The target is a PCI domain-containing protein from a flowering plant (Mesangiospermae), and the sequence used here may be a single domain of it. The binder is a nanobody, and its site is a helical surface that mixes charged and hydrophobic side chains.

Target sequence: MDPKLTEVAQLFERFKAAFVRNDFDTCSNFLSQLKVKLTEFGSLPPLFQDTPNAVKELTLARDIYEHAVVLSVKIEDQDAFERDFFQLKSYYVDARYVINCLN

Starting nanobody: QVQLQESGGGLVQAGGSLRLSCAVSGIIFSLVIMYWYRQAPGKQRELVAIILVSGLTTYADSAKGRFTISRDNTKNTVYLQMDNLKPEDTAVYYCNADSGNNEYWGQGTQVTVSS

This is the structural model for those sequences.
Amino acid sequence: MDPKLTEVAQLFERFKAAFVRNDFDTCSNFLSQLKVKLTEFGSLPPLFQDTPNAVKELTLARDIYEHAVVLSVKIEDQDAFERDFFQLKSYYVDARYVINCLN
Amino acid sequence: QVQLQESGGGLVQAGGSLRLSCAVSGIIFSLVIMYWYRQAPGKQRELVAIILVSGLTTYADSAKGRFTISRDNTKNTVYLQMDNLKPEDTAVYYCNADSGNNEYWGQGTQVTVSS
């Protein structure tokens, strides 16, 4: 497994553990780190580069942003909701972006 | 062609329950966000519930604790279970699908809650 992908996945597992226990300050801290690390993947919107791990990277990033949106609702942060939801919509592409169909 | 078909509306007494369904065709259902909205006469359409691709959900304050959104990707259907219904819940309920680039609406189903 790609080391960068592994690192992001491990950090996301820690985020999810905090998310389940409603530790939203810890969630926000991990989310900030996750967003920075996601910038290292060329397969993600807007570039959509064809990389060896594109499907895994897109799926992981989508899950991260789905959690970010729900976190923004839980903490009642309207600005974060709007920003994160806008980003999340980039990952819901219809049949012409077949990568998500393989999941 | 994308089609959304709501069903399950009707007349129910206050305190009762209804389950709405929205059958979706013409799109890869497992890859879209599904929403329920409602619109009462003379009011703006308002969001009721969202279900994300991962299954994560969120609700408007008016729906929390009483309504449950769910999806069945094997039947290409999203549901809204409505419990402890109140006259204020009387509205036309719409399902909505968002594929990122396109937004699709059903025709709506009437829910009427009598006191």
């Amino acid at each position: 497994m790609d080391p960068k992908l592994t690192e992001v996945a491990q950090l996301f597992e820690r985020f999810k553990a905090a998310f389940v226990r409603n530790d939203f300050d810890t969630c926000s801290n991990f989310l900030s780190q996750l967003k920075v690390k996601l910038t290292e993947f060329g397969s993600l919107p807007p570039l959509f580069q064809d990389t060896p791990n594109a499907v895994k990277e897109l799926t992981l990033a989508r899950d991260i942003y789905e959690h970010a949106v729900v976190l923004s609702v839980k903490i009642e942060d309207q600005d974060a909701f709007e920003r994160d939801f806008f980003q999340l919509k980039s990952y819901y592409v219809d049949a012409r972006y077949v990568i998500n169909c393989l999941n | 062609q994308v089609q959304l078909q709501e069903s399950g509306g009707g007349l129910v007494q206050a305190g009762g329950s209804l389950r709405l369904s929205c059958a979706v065709s013409g799109i890869i259902f497992s890859l879209v966000i599904m929403y329920w909205y409602r619109q009462a006469p003379g009011k703006q359409r308002e969001l009721v519930a969202i279900i994300l691709v991962s299954g994560l959900t969120t609700y408007a304050d008016s729906a929390k604790g009483r309504f449950t959104i769910s999806r069945d990707n094997t039947k290409n259907t999203v549901y809204l279970q409505m419990d402890n219904l109140k006259p204020e819940d009387t509205a036309v309920y719409y399902c909505n699908a968002d594929s990122g680039n396109n937004e699709y609406w059903g025709q709506g189903t009437q829910v009427t809650v009598s006191s």

Numbering runs sequentially along each chain, with no antibody scheme applied. All structures and outcomes below come from computational prediction, and none has been confirmed by experiment.

In the starting design, the binder's CDR2 gathers around target Glu66: Leu52 and Leu56 rest against it, while Val53 and Ser54 hydrogen-bond to it. Ile33 of CDR1 meets target Phe85 and Tyr92, and Asp98 of CDR3 forms a salt bridge with target Lys89.

The first variant puts tyrosine in place of Val32 in CDR1, with glutamate in place of Gly100 and tyrosine in place of Asn101 in CDR3. Val32 has no stable contact, Gly100 shares a backbone hydrogen bond with target Tyr92, and Asn101 grazes target Tyr92 and Val93. The result is a large predicted loss, and the starting design stays. The nanobody can no longer be placed reliably. Larger side chains may crowd CDR3, but no single mutation can be blamed.

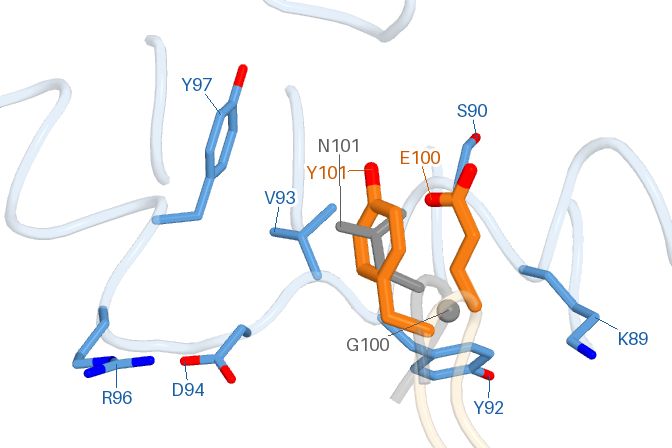
Glutamate in place of Gly100 and tyrosine in place of Asn101 near target Lys89, Tyr92 and Val93, with old side chains gray, new ones orange and target residues blue. Throughout, dashed lines are the polar contacts of just the one model drawn; the text counts only contacts that most of the models share.

Next comes phenylalanine in place of Leu52, the CDR2 residue lying against target Glu66. This variant scores above the start and becomes the running best. The ring keeps that contact and reaches target Val69, Val70 and Leu88, while binder Asn101 settles against target Val93. The larger aromatic side chain probably fills a hydrophobic hollow that leucine leaves partly empty.

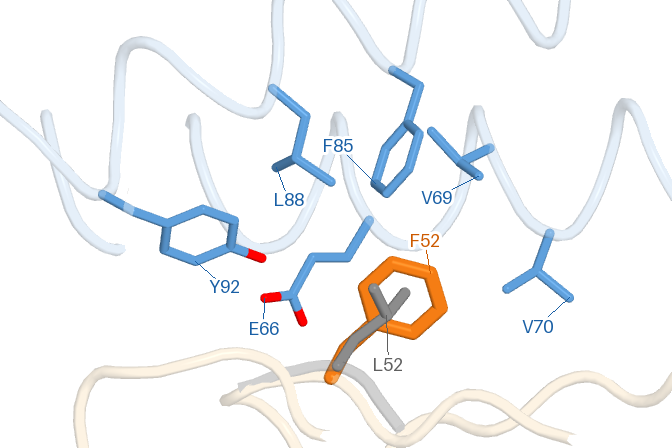
Phenylalanine in place of Leu52, with target Glu66, Val69, Val70 and Leu88.

On that background, a variant combines isoleucine in place of Phe29 in CDR1 with asparagine in place of both Ser99 and Glu103 in CDR3. Only Ser99 reaches the target, brushing its Tyr92, Val93 and Arg96. The set is predicted to be beneficial, and all three mutations are carried forward. Asn99 only skims target Tyr92 and Val93, and the other two make no lasting contact, so the contacts do not explain the gain.

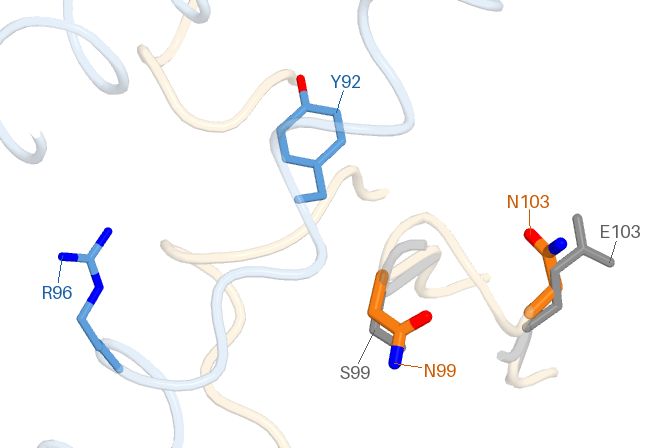
Asparagine in place of Ser99 and of Glu103, with target Tyr92 and Arg96.

Glutamate in place of Gly100 is then tried alone. In the running best, this glycine lightly touches target Lys89, Tyr92 and Val93. The variant ranks lower and is dropped. Glutamate leans on target Val93 without forming a salt bridge to Lys89, and binder Thr58 loses its contact with target Val70. A side chain here may shift the whole nanobody, or restrict a loop that benefits from glycine's flexibility.

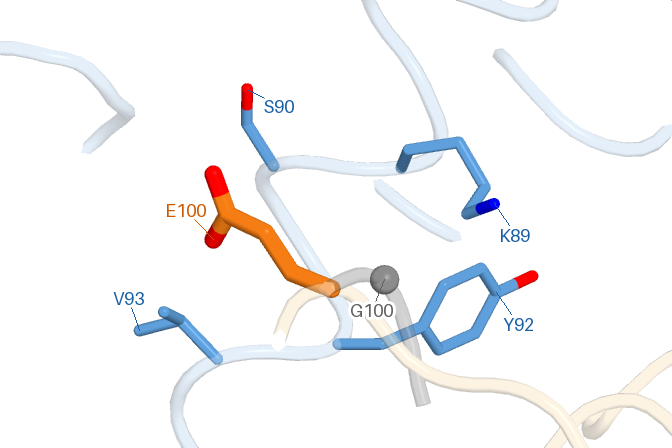
Glutamate in place of Gly100, beside target Lys89, Tyr92 and Val93.

In CDR2, tyrosine goes in place of Ser54, which hydrogen-bonds to target Glu66 through both backbone and side chain. Predicted binding is far weaker, so serine stays. No dependable arrangement of the complex emerges. The likely cause is size, since tyrosine holds its hydroxyl at the far end of a bulky ring and cannot put it where serine does.

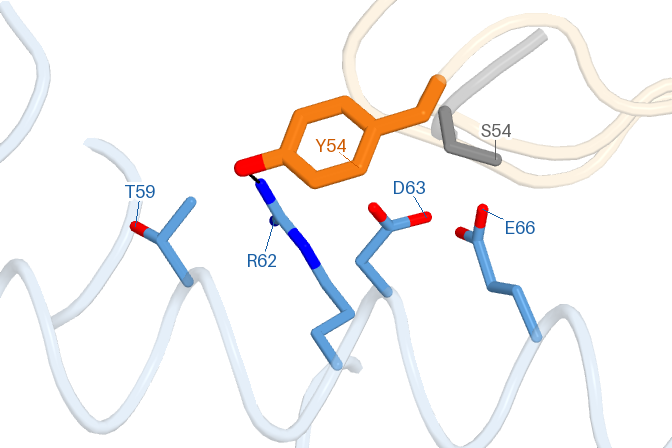
Tyrosine in place of Ser54, with target Arg62, Asp63 and Glu66.

Further along CDR2, isoleucine is tried in place of Thr58, which rests on target Val70. This brings a predicted gain and a new running best. Ile58 spans target Val70 and Val73, although binder Phe52 gives up target Val69. Isoleucine keeps threonine's branched shape while being longer and wholly nonpolar, which plausibly suits these valines.

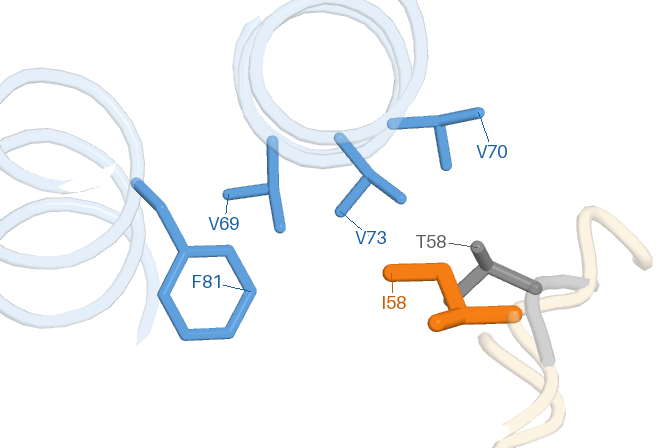
Isoleucine in place of Thr58, facing target Val69, Val70, Val73 and Phe81.

Another variant has glutamate in place of Phe52, whose ring now lies among target Glu66, Val70, Phe85 and Leu88. It scores far below the running best and is discarded. The prediction gives no trustworthy placement. Losing the ring and bringing a negative charge into a hydrophobic hollow beside target Glu66 would both be expected to hurt.

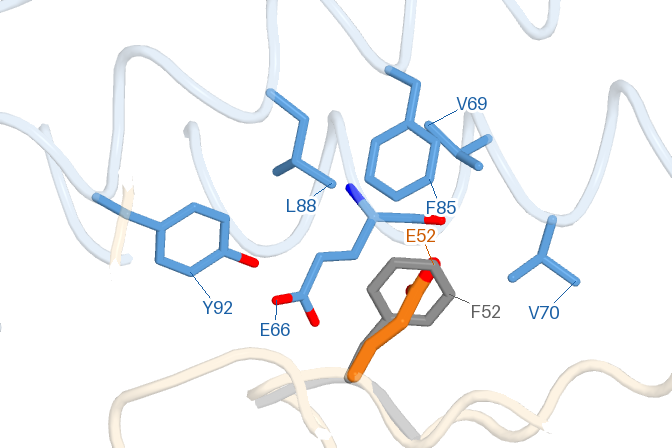
Glutamate in place of Phe52, overlaid on the earlier design's pose, with target Glu66, Val70, Phe85 and Leu88.

In CDR1, arginine goes in place of Leu31, which only grazes target Tyr92. The mutation is predicted to be neutral and is not kept. Arginine makes the same glancing contact, and its charge apparently finds no partner.

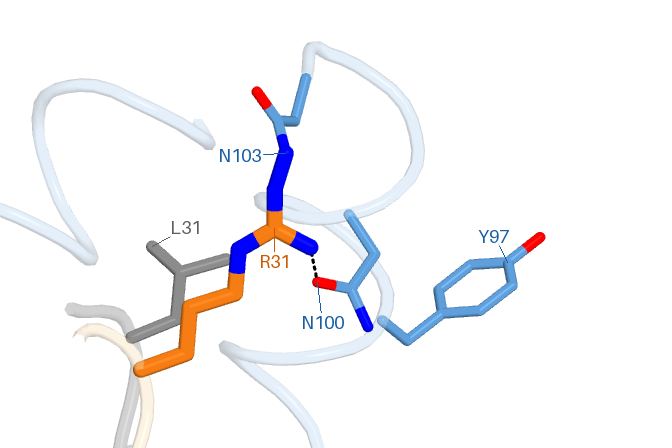
Arginine in place of Leu31, with target Tyr97, Asn100 and Asn103.

Tyrosine in place of Leu31 brings an aromatic ring to the same light contact with target Tyr92. The ranking hardly moves, and leucine remains. The ring engages the target no more than leucine does, suggesting that this position lies at the rim of the interface.

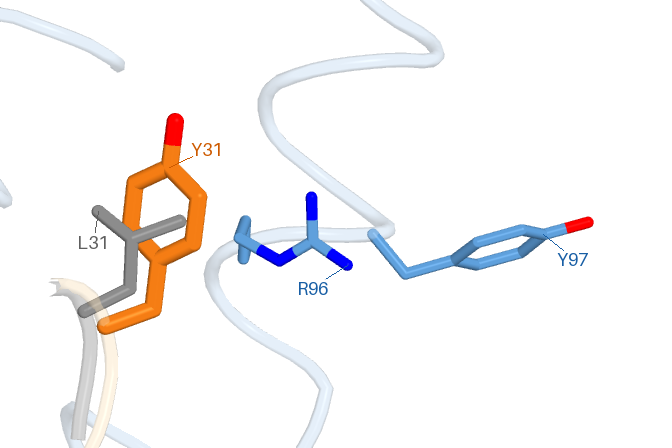
Tyrosine in place of Leu31, near target Arg96 and Tyr97.

A combined variant puts phenylalanine in place of both Leu31 and Ile33, and histidine in place of Ser54. Leu31 skims target Tyr92, Ile33 sits against target Phe85, Lys89 and Tyr92, and Ser54 bonds to target Glu66. The predicted loss is large, and none of the three is kept. The binder's position becomes uncertain. Extra bulk at the closely engaged positions 33 and 54 is a reasonable suspect, though the effects cannot be separated.

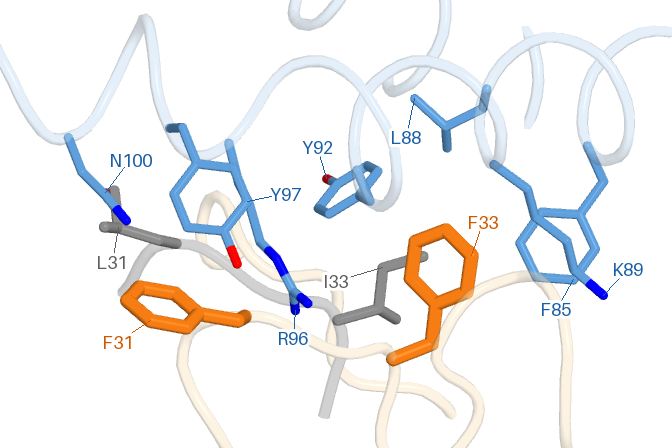
Phenylalanine in place of Ile33 and of Leu31, with target Phe85, Lys89, Tyr92 and Tyr97.

Isoleucine in place of Leu31 changes only the branching of the residue that brushes target Tyr92. It scores about level with the running best, which stands. Ile31 does settle against target Ile99, but this peripheral contact seems to add little.

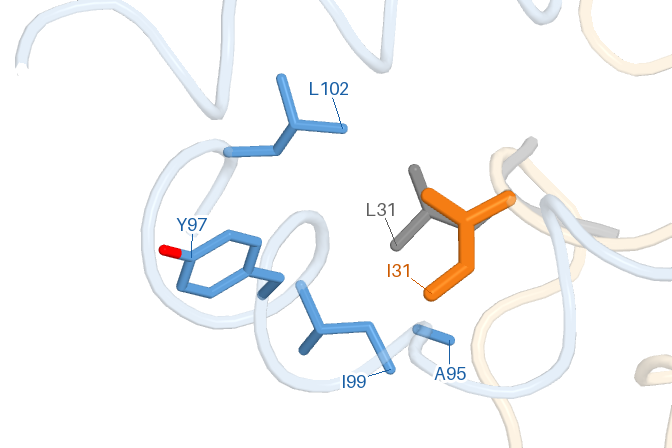
Isoleucine in place of Leu31, with target Tyr97, Ile99 and Leu102.

Also in CDR1, valine is tried in place of Ile28, which has no persistent contact with the target. Predicted binding is essentially unchanged, and Ile28 is retained. Valine makes no stable contact either, which probably explains the indifference.

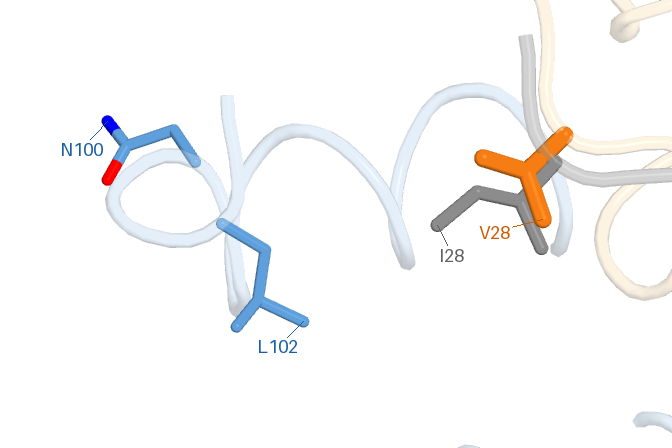
Valine in place of Ile28, with target Asn100 and Leu102.

The next variant alters all three loops, with phenylalanine in place of Leu31, proline in place of Ile58 and glutamate in place of Asp98. Beforehand, Leu31 grazes target Tyr92, Ile58 covers target Val70 and Val73, and Asp98 pairs with target Lys89. It ranks far lower and is set aside. Pro58 no longer reaches target Val73, and binder Asn101 leaves target Val93. Yet the salt bridge survives, Phe31 meets target Leu102, Phe52 regains target Val69, and Gly100 recovers its backbone bond to target Tyr92. Proline, short and restrictive to the backbone, is a plausible cause, but it is not tested alone.

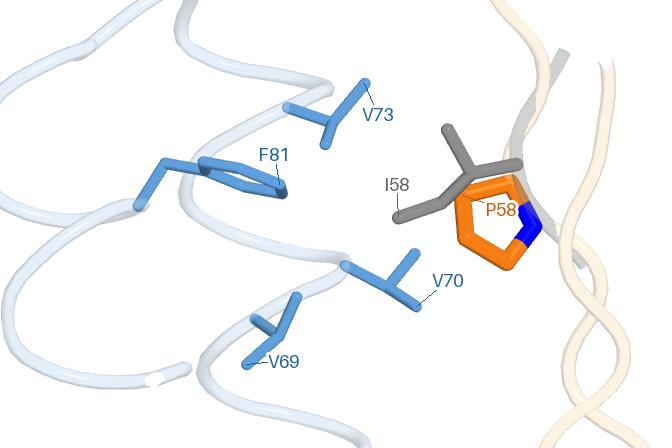
Proline in place of Ile58, with target Val69, Val70, Val73 and Phe81.

Serine in place of Ile58 puts a small polar residue where isoleucine covers target Val70 and Val73. This is predicted to be deleterious, so isoleucine stays. Serine reaches only target Val70. Binder Phe52 also loses target Phe85, and Asp98 lies less closely against target Lys89. Together with the threonine result, this suggests that nonpolar reach toward target Val73 helps seat the wider interface.

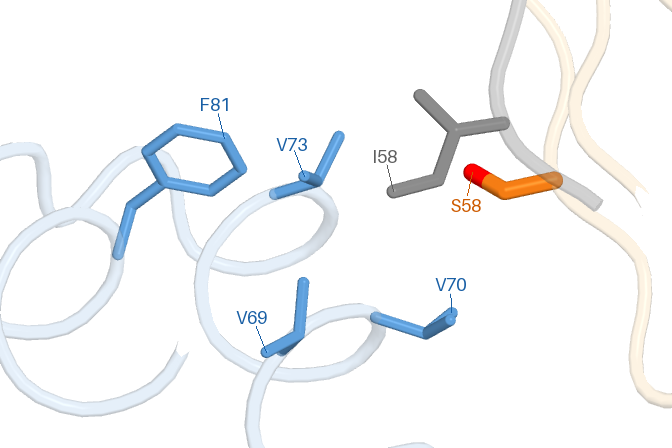
Serine in place of Ile58, alongside target Val70 and Val73.

Leucine is then tried in place of Val53, a CDR2 residue that touches target Arg62 and Tyr92 and bonds through its backbone to target Glu66. Predicted binding is weaker, and valine is kept. Leucine preserves all these contacts, so they do not account for the loss. Binder Asn101 does come away from target Val93, perhaps because the longer side chain nudges the nanobody.

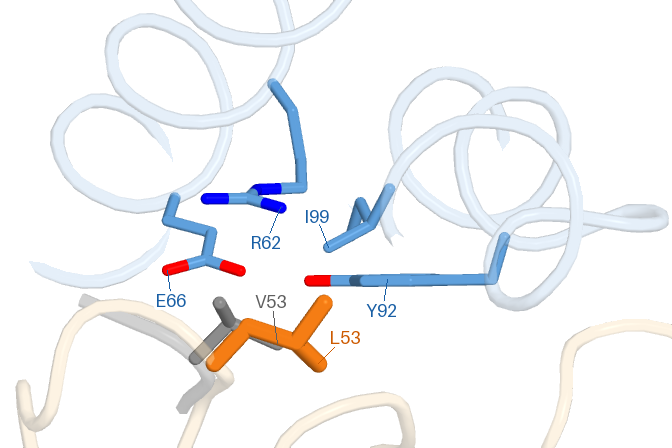
Leucine in place of Val53, with target Arg62, Glu66 and Tyr92.

Threonine in place of Ser54 adds a methyl group to a residue that hydrogen-bonds to target Glu66. The variant ranks about the same, leaving the running best unchanged. Threonine retains the hydrogen bonds and touches target Asp63 and His67, while binder Leu56 reaches target Phe19. A short side chain bearing a hydroxyl appears sufficient, and the added contacts bring no clear benefit.

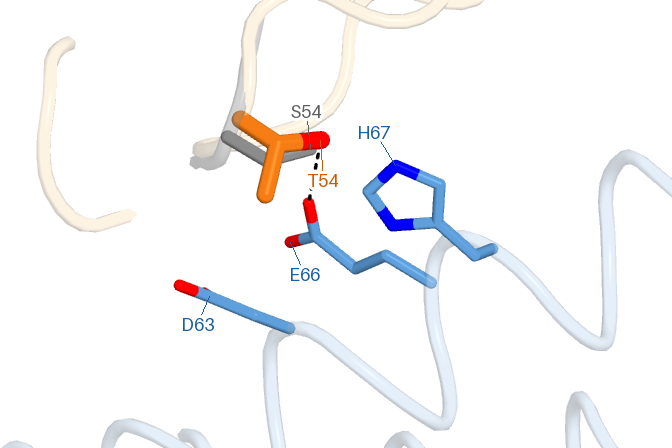
Threonine in place of Ser54, with target Asp63, Glu66 and His67.

The best design overall carries isoleucine in place of Phe29, phenylalanine in place of Leu52, isoleucine in place of Thr58, and asparagine in place of both Ser99 and Glu103. It ranks far higher than the start, and its interface is predicted with confidence.

Final nanobody: QVQLQESGGGLVQAGGSLRLSCAVSGIIISLVIMYWYRQAPGKQRELVAIIFVSGLTIYADSAKGRFTISRDNTKNTVYLQMDNLKPEDTAVYYCNADNGNNNYWGQGTQVTVSS

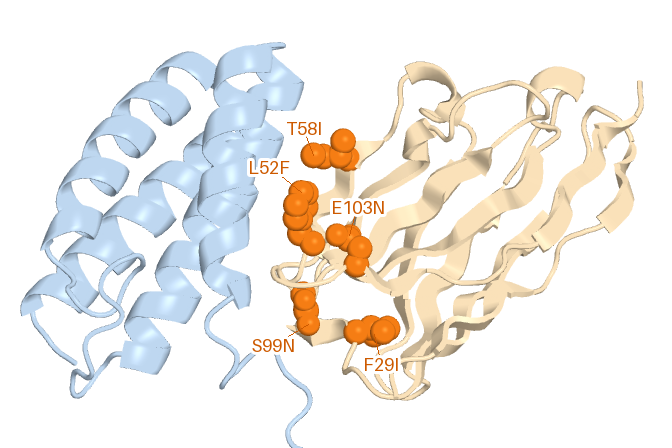
The whole final complex, with the target pale blue, the binder pale orange and side chains that differ from the start as orange spheres.

The predictions favor a binder whose CDR2 covers the target's hydrophobic patch while hydrogen-bonding to its Glu66. That means an aromatic ring at binder position 52, against target Val70, Phe85 and Leu88, and a branched nonpolar residue at 58 that reaches target Val73. Valine is preferred to leucine at 53, and either serine or threonine serves at 54. Around this core, binder Leu56 lies on target His67 and Val70, binder Ile33 and Tyr35 meet target Phe85, Asp98 supplies an acidic partner for target Lys89, and Asn101 rests on target Val93, although none of these is varied alone.

The predictions disfavor a negative charge at binder position 52, a bulky ring at 54, a small polar residue or possibly proline at 58, and glutamate in place of Gly100. Single mutations at binder positions 28 and 31 make little difference, and extra contacts at the rim are no assurance of stronger predicted binding.